Fitting a nanobody to a DUF982 domain-containing protein

The site on this target, a DUF982 domain-containing protein from Hyphomicrobiales, mixes exposed hydrophobic side chains with charged residues and accessible backbone. A binder has to cover the greasy surface while finding partners for any polar groups it takes away from water.

Target sequence: MNHGRFDEPVTILVGMGFPARIENAMEAYALLQDWPALQRSGAHTLALNACKAGVAGDVDPETVRATLIAFARRNDILVENTGPLPHGTDAGAGSGRSSFP

Starting nanobody: EVQLVESGGGLVQPGGSLTLSCAASGSTDNILVMAWYRQAPGKKRELVAGIKDGNTTHYMDSVKGRFTISRDNAKNSVYLQMNSLRAEDTAVYYCTAIIDDPPEGVRYEEWGQGTLVTVSS

Co-folded model of the target and the binder:
């Protein structure tokens, strides 16, 4: 299933602080629908709406991915992904393109 | 600057047991989570088990009751005890660590090289 699939996964800490890999808009939408009610914010609302639009095909997957990353960063749950790339270059936002020293 | 070295993979019969080990070295004080992932041919990587502070653990549903993750803080090591192994457990198993780097405001994963587990008659 590749509907709304991201170019690279987004890794975030969920539940009791364990990693989850989010690979498409539908997975992102499901995650945000299950988000704890007491932790929902304006940022949560924006991310949820973007994911919903992505599932509907109204927003491209990379826009959904960027919005999810922004939400995860704001909530301090983002994990940068060092995937299969030449190590030792500038780090990206969890993509396999670069890394920090 | 955390290095991870896995060991303990091998060939085992269905119903058998195997213990995987992962030794962490370097700046291990910043490790938030250690975990085991696995990847079988043609399948995506999946989180098998994880462990963090206070011995809080997490397991994927298909391994609950069969696999146990544990750690030895004195050796900076994490273990995966795999019992009642099945053919579908055949995969390369990777040790991972999630490191928090507060001065840079980033959090990232380090991966070991992987160790092959084959469950076959």

All structures and outcomes here are computed predictions, and none has been confirmed by experiment. Residues are numbered sequentially along each chain, not by an antibody scheme.

At the start, the nanobody's CDR1 and CDR2 gather around target Phe18, its framework meets target Pro19, Arg21 and Glu23, and its CDR3 pairs with the backbone of target Glu80. Each variant is made from and compared with the reference, the best design so far.

The first variant carries E109L. In CDR3, Glu109 forms a salt bridge with target Arg21 and a backbone hydrogen bond with target Glu80. If this mutation were made, binding would probably be compromised. Leucine keeps the backbone bond but gives up the salt bridge with no new packing in return, which likely explains the loss.

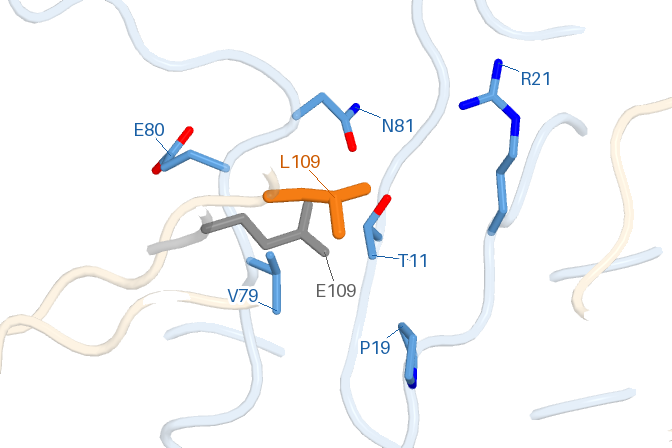
E109L near target Arg21 and Glu80, with the old side chain gray, the new one orange and target residues blue. Only one of the repeated predictions is pictured each time, with dashes for its possible hydrogen bonds; the text goes by what most predictions agree on, which may be fewer bonds.

T56E and Y108L change CDR2's Thr56, which rests on target Met16 and Phe18, and CDR3's Tyr108, which lies against target Glu80. The computed result is weaker binding. The nanobody shifts: Glu56 only grazes its partners, Leu108 meets target Thr82, and framework Leu47 leaves target Pro19. A carboxylate may suit the hydrophobic patch poorly, though either mutation could be responsible.

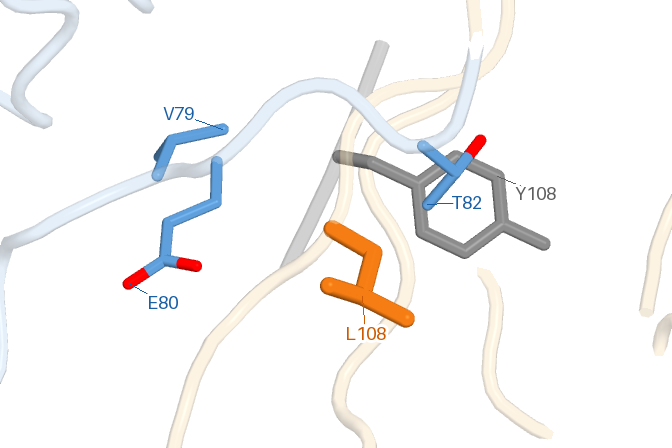
Y108L beside target Val79, Glu80 and Thr82.

G50A adds a methyl group to CDR2's Gly50, which scarcely reaches target Phe18, while Y108K replaces the ring on target Glu80. Placed in the reference, the pair shifts predicted binding unfavorably. Ala50 now touches target Phe18, CDR1's Val33 no longer does, and Lys108 meets target Thr82. The new contacts seem a poor trade for the old.

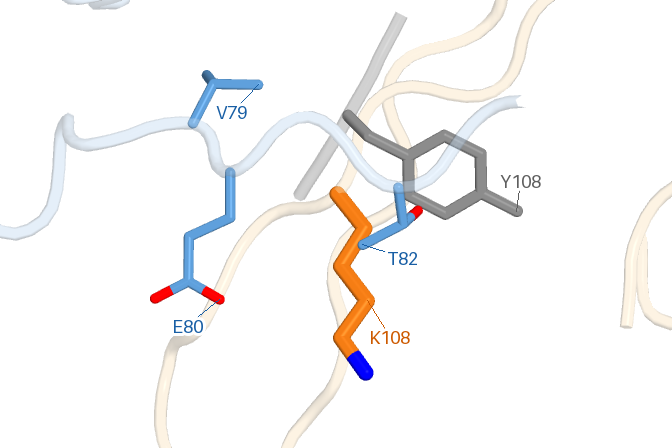
Y108K beside target Val79, Glu80 and Thr82.

G50F puts a ring at that glycine near target Phe18, and E109I removes the acid paired with target Arg21. With both made, binding would probably be severely compromised. No reliable bound structure emerges, so crowding and the missing salt bridge are only plausible causes.

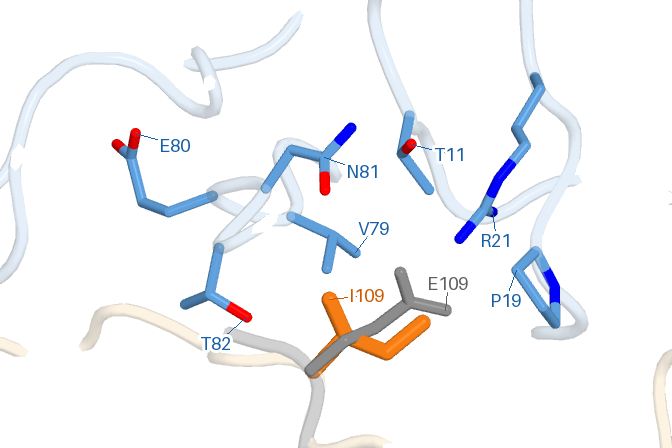
E109I laid onto the reference pose, near target Thr11, Arg21 and Val79.

V33A and K52T shorten two side chains that flank target Phe18; CDR2's Lys52 also hydrogen-bonds to the backbone of target Met16. Much weaker binding is computed, and the nanobody cannot be placed with confidence. Trimming both residues may leave the target's ring too little to rest against.

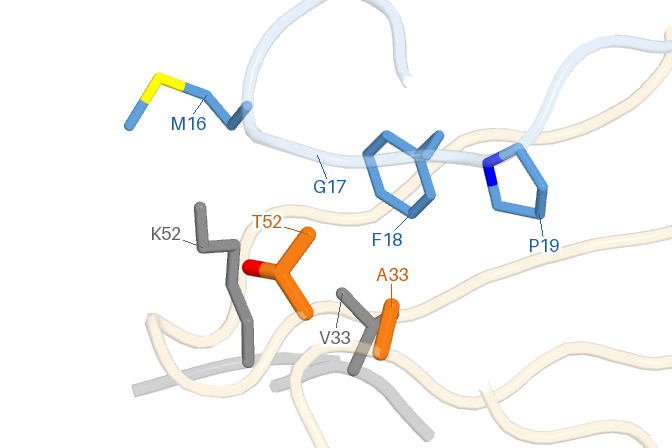
K52T and V33A around target Met16, Gly17, Phe18 and Pro19.

T56I replaces the threonine on target Met16 and Phe18, and E104A removes a CDR3 acid with no steady target contact. In the reference, these mutations shift predicted binding favorably, and both are carried forward. Ile56 touches the same two residues, Ala104 still has no steady partner, and binder Arg107 loses its packing against target Asp76. Exchanging a hydroxyl for hydrocarbon plausibly suits methionine and phenylalanine, but the removed charge could also matter.

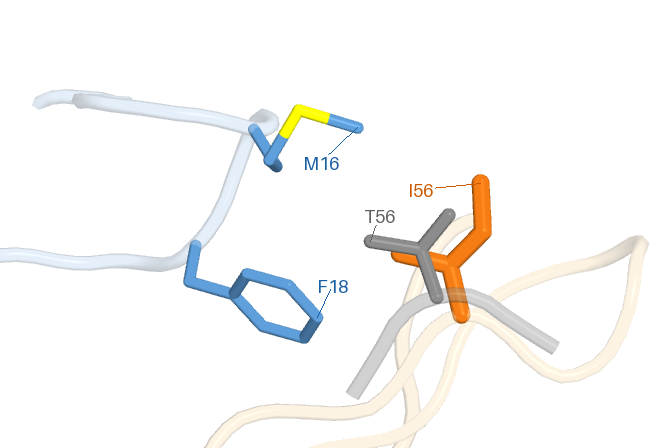
T56I beside target Met16 and Phe18.

G50V alone enlarges the glycine at the edge of target Phe18. If it were made, binding would probably suffer greatly. Val50 contacts target Phe18 and Pro19, but binder Val33, Tyr37 and Ile56 lose target Phe18, Arg21 and Met16, respectively. The branched side chain appears to act as a wedge, gaining local contact at its neighbors' expense.

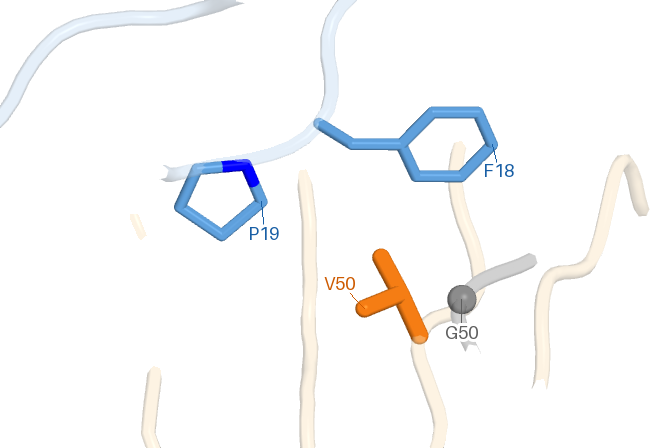
G50V beside target Phe18 and Pro19.

G50Y gives the same glycine, bordering target Phe18, an aromatic side chain. The computation points to far weaker binding, with no dependable pose. Aromatic rings often pack well together, but there is probably no room for another here.

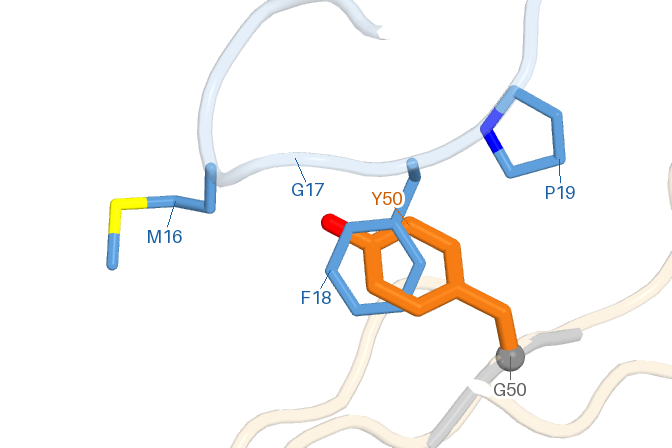
G50Y laid onto the reference pose, near target Met16, Phe18 and Pro19.

I51F alters CDR2's Ile51, which only brushes target Phe18, and Y108V shrinks the tyrosine now lying on target Glu80 and Thr82. Introduced into the reference, they move predicted binding sharply for the worse. The pose changes and neither new residue makes much contact. Binder Tyr37 leaves target Arg21, and binder Arg107 loses its hydrogen bond to the backbone of target Leu78. Valine may lack the necessary reach, while the bulkier Phe51 could disturb CDR2.

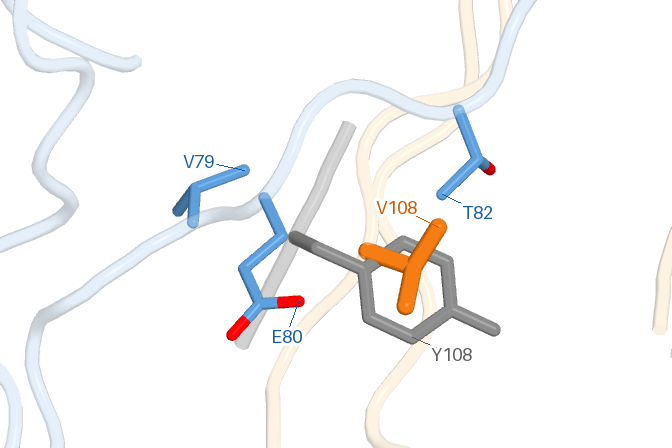
Y108V near target Val79, Glu80 and Thr82, with the old binder laid onto the new pose.

G50L, next to target Phe18, comes with R107Q. CDR3's Arg107 lies against target Leu13 and Val79, forms a salt bridge with target Asp76, and hydrogen-bonds to the target backbone at Asp76, Leu78 and Glu80. Were both mutations made, binding would probably be greatly impaired. The complex is too uncertain to read, but leucine may crowd the interface, and neutral glutamine cannot form a salt bridge.

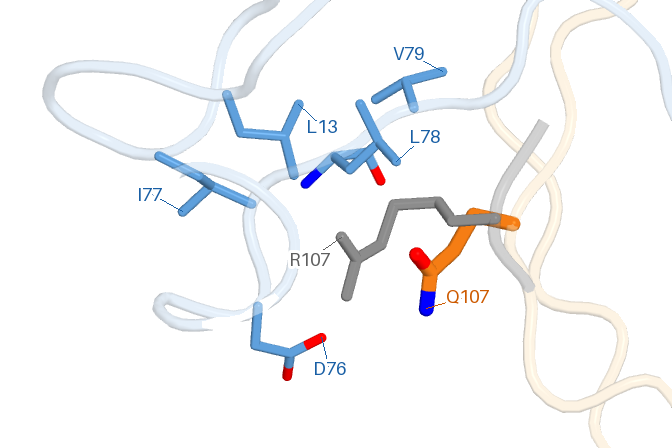
R107Q laid onto the reference pose, near target Leu13, Asp76, Leu78 and Val79.

K52F removes the amine that bonds to the backbone of target Met16, and E109R reverses the charge facing target Arg21. Computed binding is much weaker, and no clear pose results. A lost hydrogen bond and repulsion between arginines are both reasonable suspects.

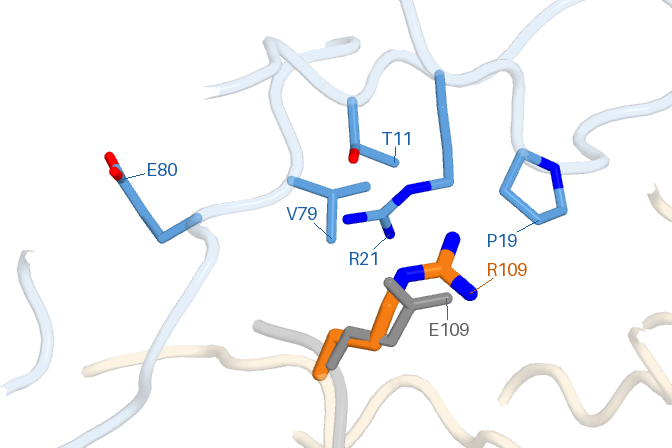
E109R laid onto the reference pose, near target Thr11, Arg21 and Glu80.

E109R, opposite target Arg21, is next paired with I56L, which swaps the isoleucine on target Met16 and Phe18 for its isomer. Placed in the reference, the pair lowers predicted binding steeply, again without a trustworthy structure. The charge reversal is the more drastic chemical change and so the likelier cause, although it is never tested alone.

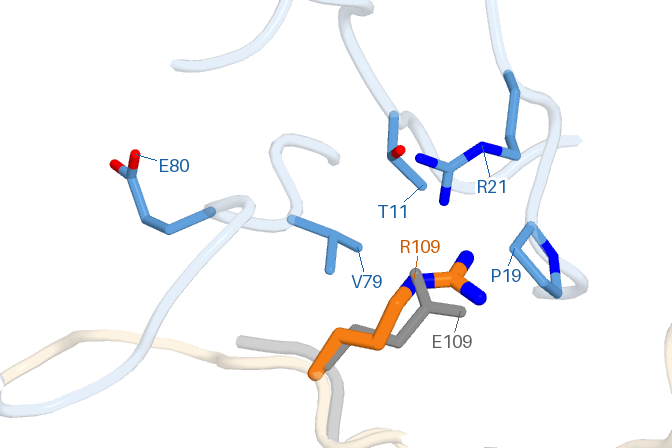
E109R laid onto the reference pose, with target Pro19, Arg21 and Val79.

K52E puts an acid where lysine meets target Met16 and Phe18, and E109T removes the partner of target Arg21. If these were made, binding would probably be badly compromised. The model settles on no convincing arrangement. A carboxylate cannot donate lysine's hydrogen bond to a backbone carbonyl, which may account for part of the loss.

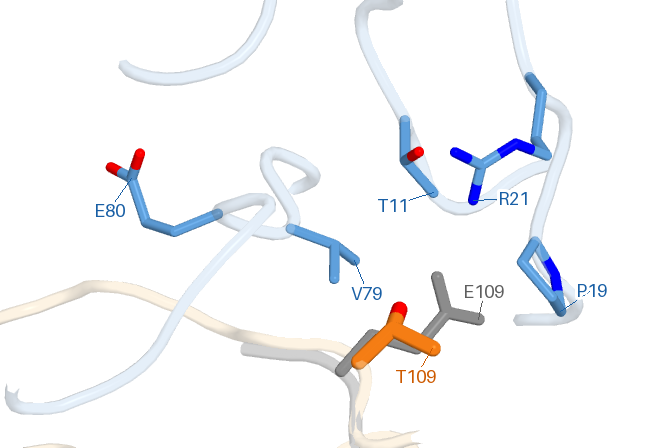
E109T laid onto the reference pose, near target Thr11, Arg21 and Val79.

E109L returns, now alongside Ile56 and Ala104, again replacing the glutamate that bonds with target Arg21 and Glu80. Tighter binding is computed, and this variant becomes the reference. Leu109 keeps the backbone bond and this time nestles against target Thr11 and Val79. Binder Arg107 regains its packing with target Asp76, while binder Tyr37 leaves target Arg21. The added nonpolar contact seems to repay the lost salt bridge, though the contacts do not explain why leucine finds it only in this background.

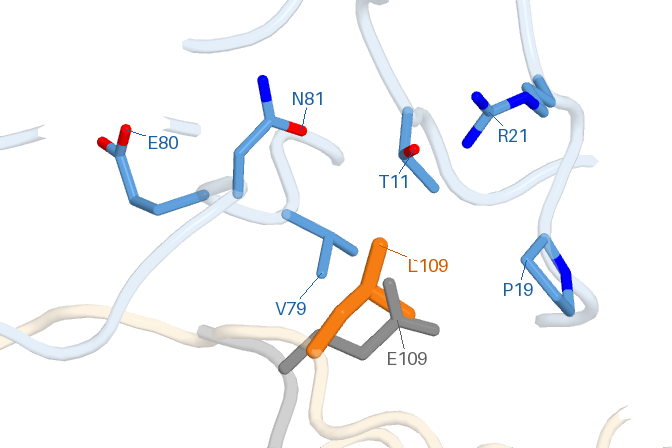
E109L among target Thr11, Arg21, Val79 and Glu80.

R107W replaces the arginine paired with target Asp76, and Y108I the tyrosine that now spans target Glu80, Thr82, Gly83 and Pro84. In the reference, they shift predicted binding very unfavorably and leave the pose unresolved. Tryptophan cannot reproduce arginine's charged network, and isoleucine probably covers less of the target loop.

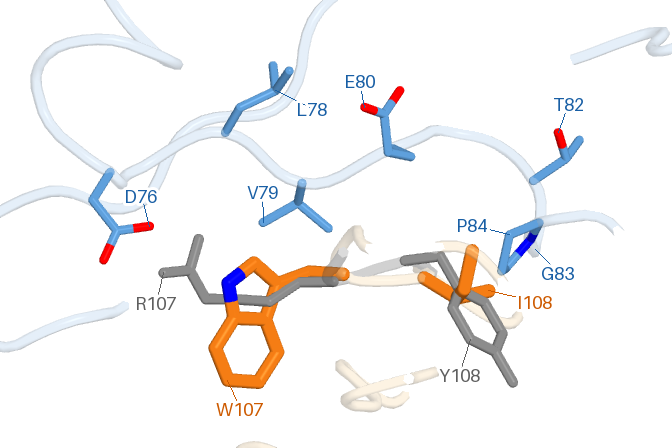
R107W and Y108I laid onto the reference pose, near target Asp76, Glu80, Thr82 and Pro84.

D100Y and P103W both fall in CDR3, where Asp100 has no steady target contact and Pro103 just grazes target His87. With both made, binding would probably be improved, so they join the reference. Trp103 lies against target His87, while Tyr100 finds no lasting partner. A broad indole against the histidine ring is the visible explanation, but an indirect contribution from D100Y cannot be excluded.

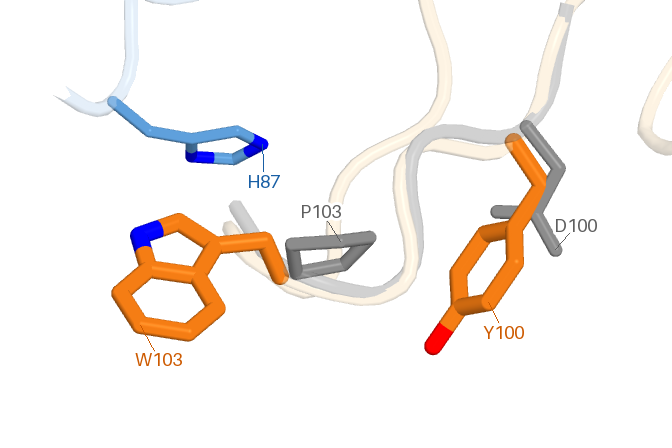
P103W and D100Y, shown with target His87.

V33L enlarges the valine on target Phe18, and I98F enlarges CDR3's Ile98, which sits on target Pro19 and Val79. Computed binding is far weaker, with no reliable pose to inspect. Both positions remain hydrophobic, so size or shape is the likely problem at one or both.

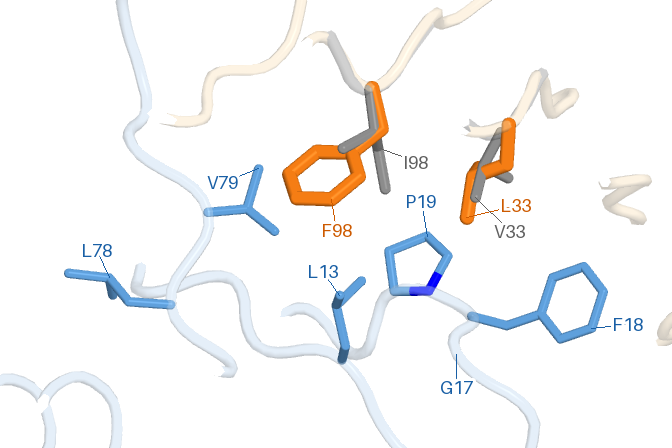
I98F and V33L laid onto the reference pose, near target Phe18, Pro19 and Val79.

R107K changes the base paired with target Asp76, and L109E restores an acid where leucine touches target Thr11 and Val79. Placed in the reference, they shift predicted binding unfavorably. Lys107 keeps the salt bridge and hydrogen bonds but loses packing against target Asp76, and Glu109 makes only glancing contact, without bridging to target Arg21. Binder Arg45 and Tyr108 also lose target Arg21 and Thr82, respectively. Looser packing probably explains the decline, though the two mutations cannot be separated.

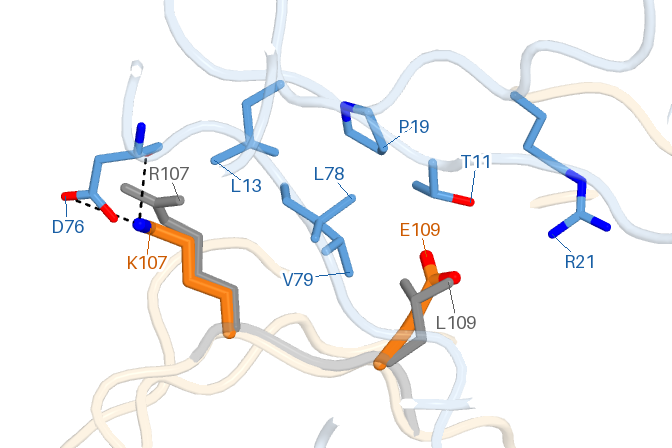
R107K and L109E near target Thr11, Arg21, Asp76 and Val79, with the old binder laid onto the new pose.

The best design carries T56I, D100Y, P103W, E104A and E109L. Its interface is modelled with confidence, and it is predicted to bind far better than the start.

Final sequence: EVQLVESGGGLVQPGGSLTLSCAASGSTDNILVMAWYRQAPGKKRELVAGIKDGNITHYMDSVKGRFTISRDNAKNSVYLQMNSLRAEDTAVYYCTAIIYDPWAGVRYLEWGQGTLVTVSS

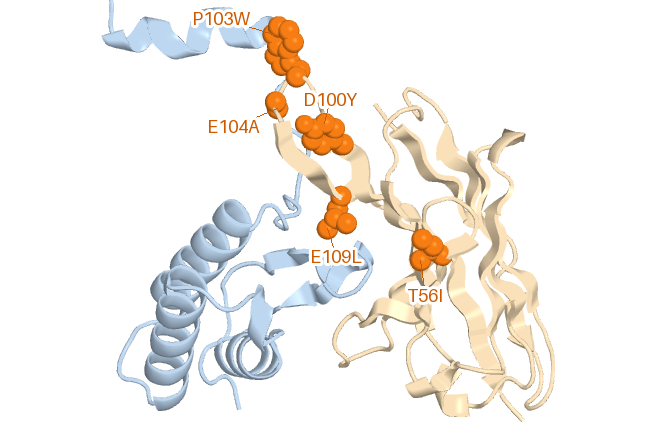
The whole final complex, with the target pale blue, the binder pale orange and side chains that differ from the start as orange spheres.

Around target Met16, Phe18 and Pro19, the predictions favor a close, mostly hydrophobic fit. On the binder, that means modest side chains at Val33 and Ile98, a nonpolar Ile56, and Lys52 to donate a hydrogen bond to the target backbone. Position 50 is best left as glycine: valine and tyrosine each sharply weaken predicted binding on their own, and every paired replacement also fares worse.

Along the target stretch from Asp76 to His87, the predictions favor keeping the backbone bonds from binder positions 107 and 109 to target Glu80. They prefer Arg107 for target Asp76, the broad ring of Tyr108 across the loop, and Trp103 against target His87, although these preferences all rest on paired mutations. Leucine is favored at binder position 109 when it can reach target Thr11 and Val79. The changes to avoid are extra bulk beside target Phe18 and Pro19, acids near target Met16, smaller or nonaromatic replacements for binder Tyr108, and a positive charge at position 109 facing target Arg21.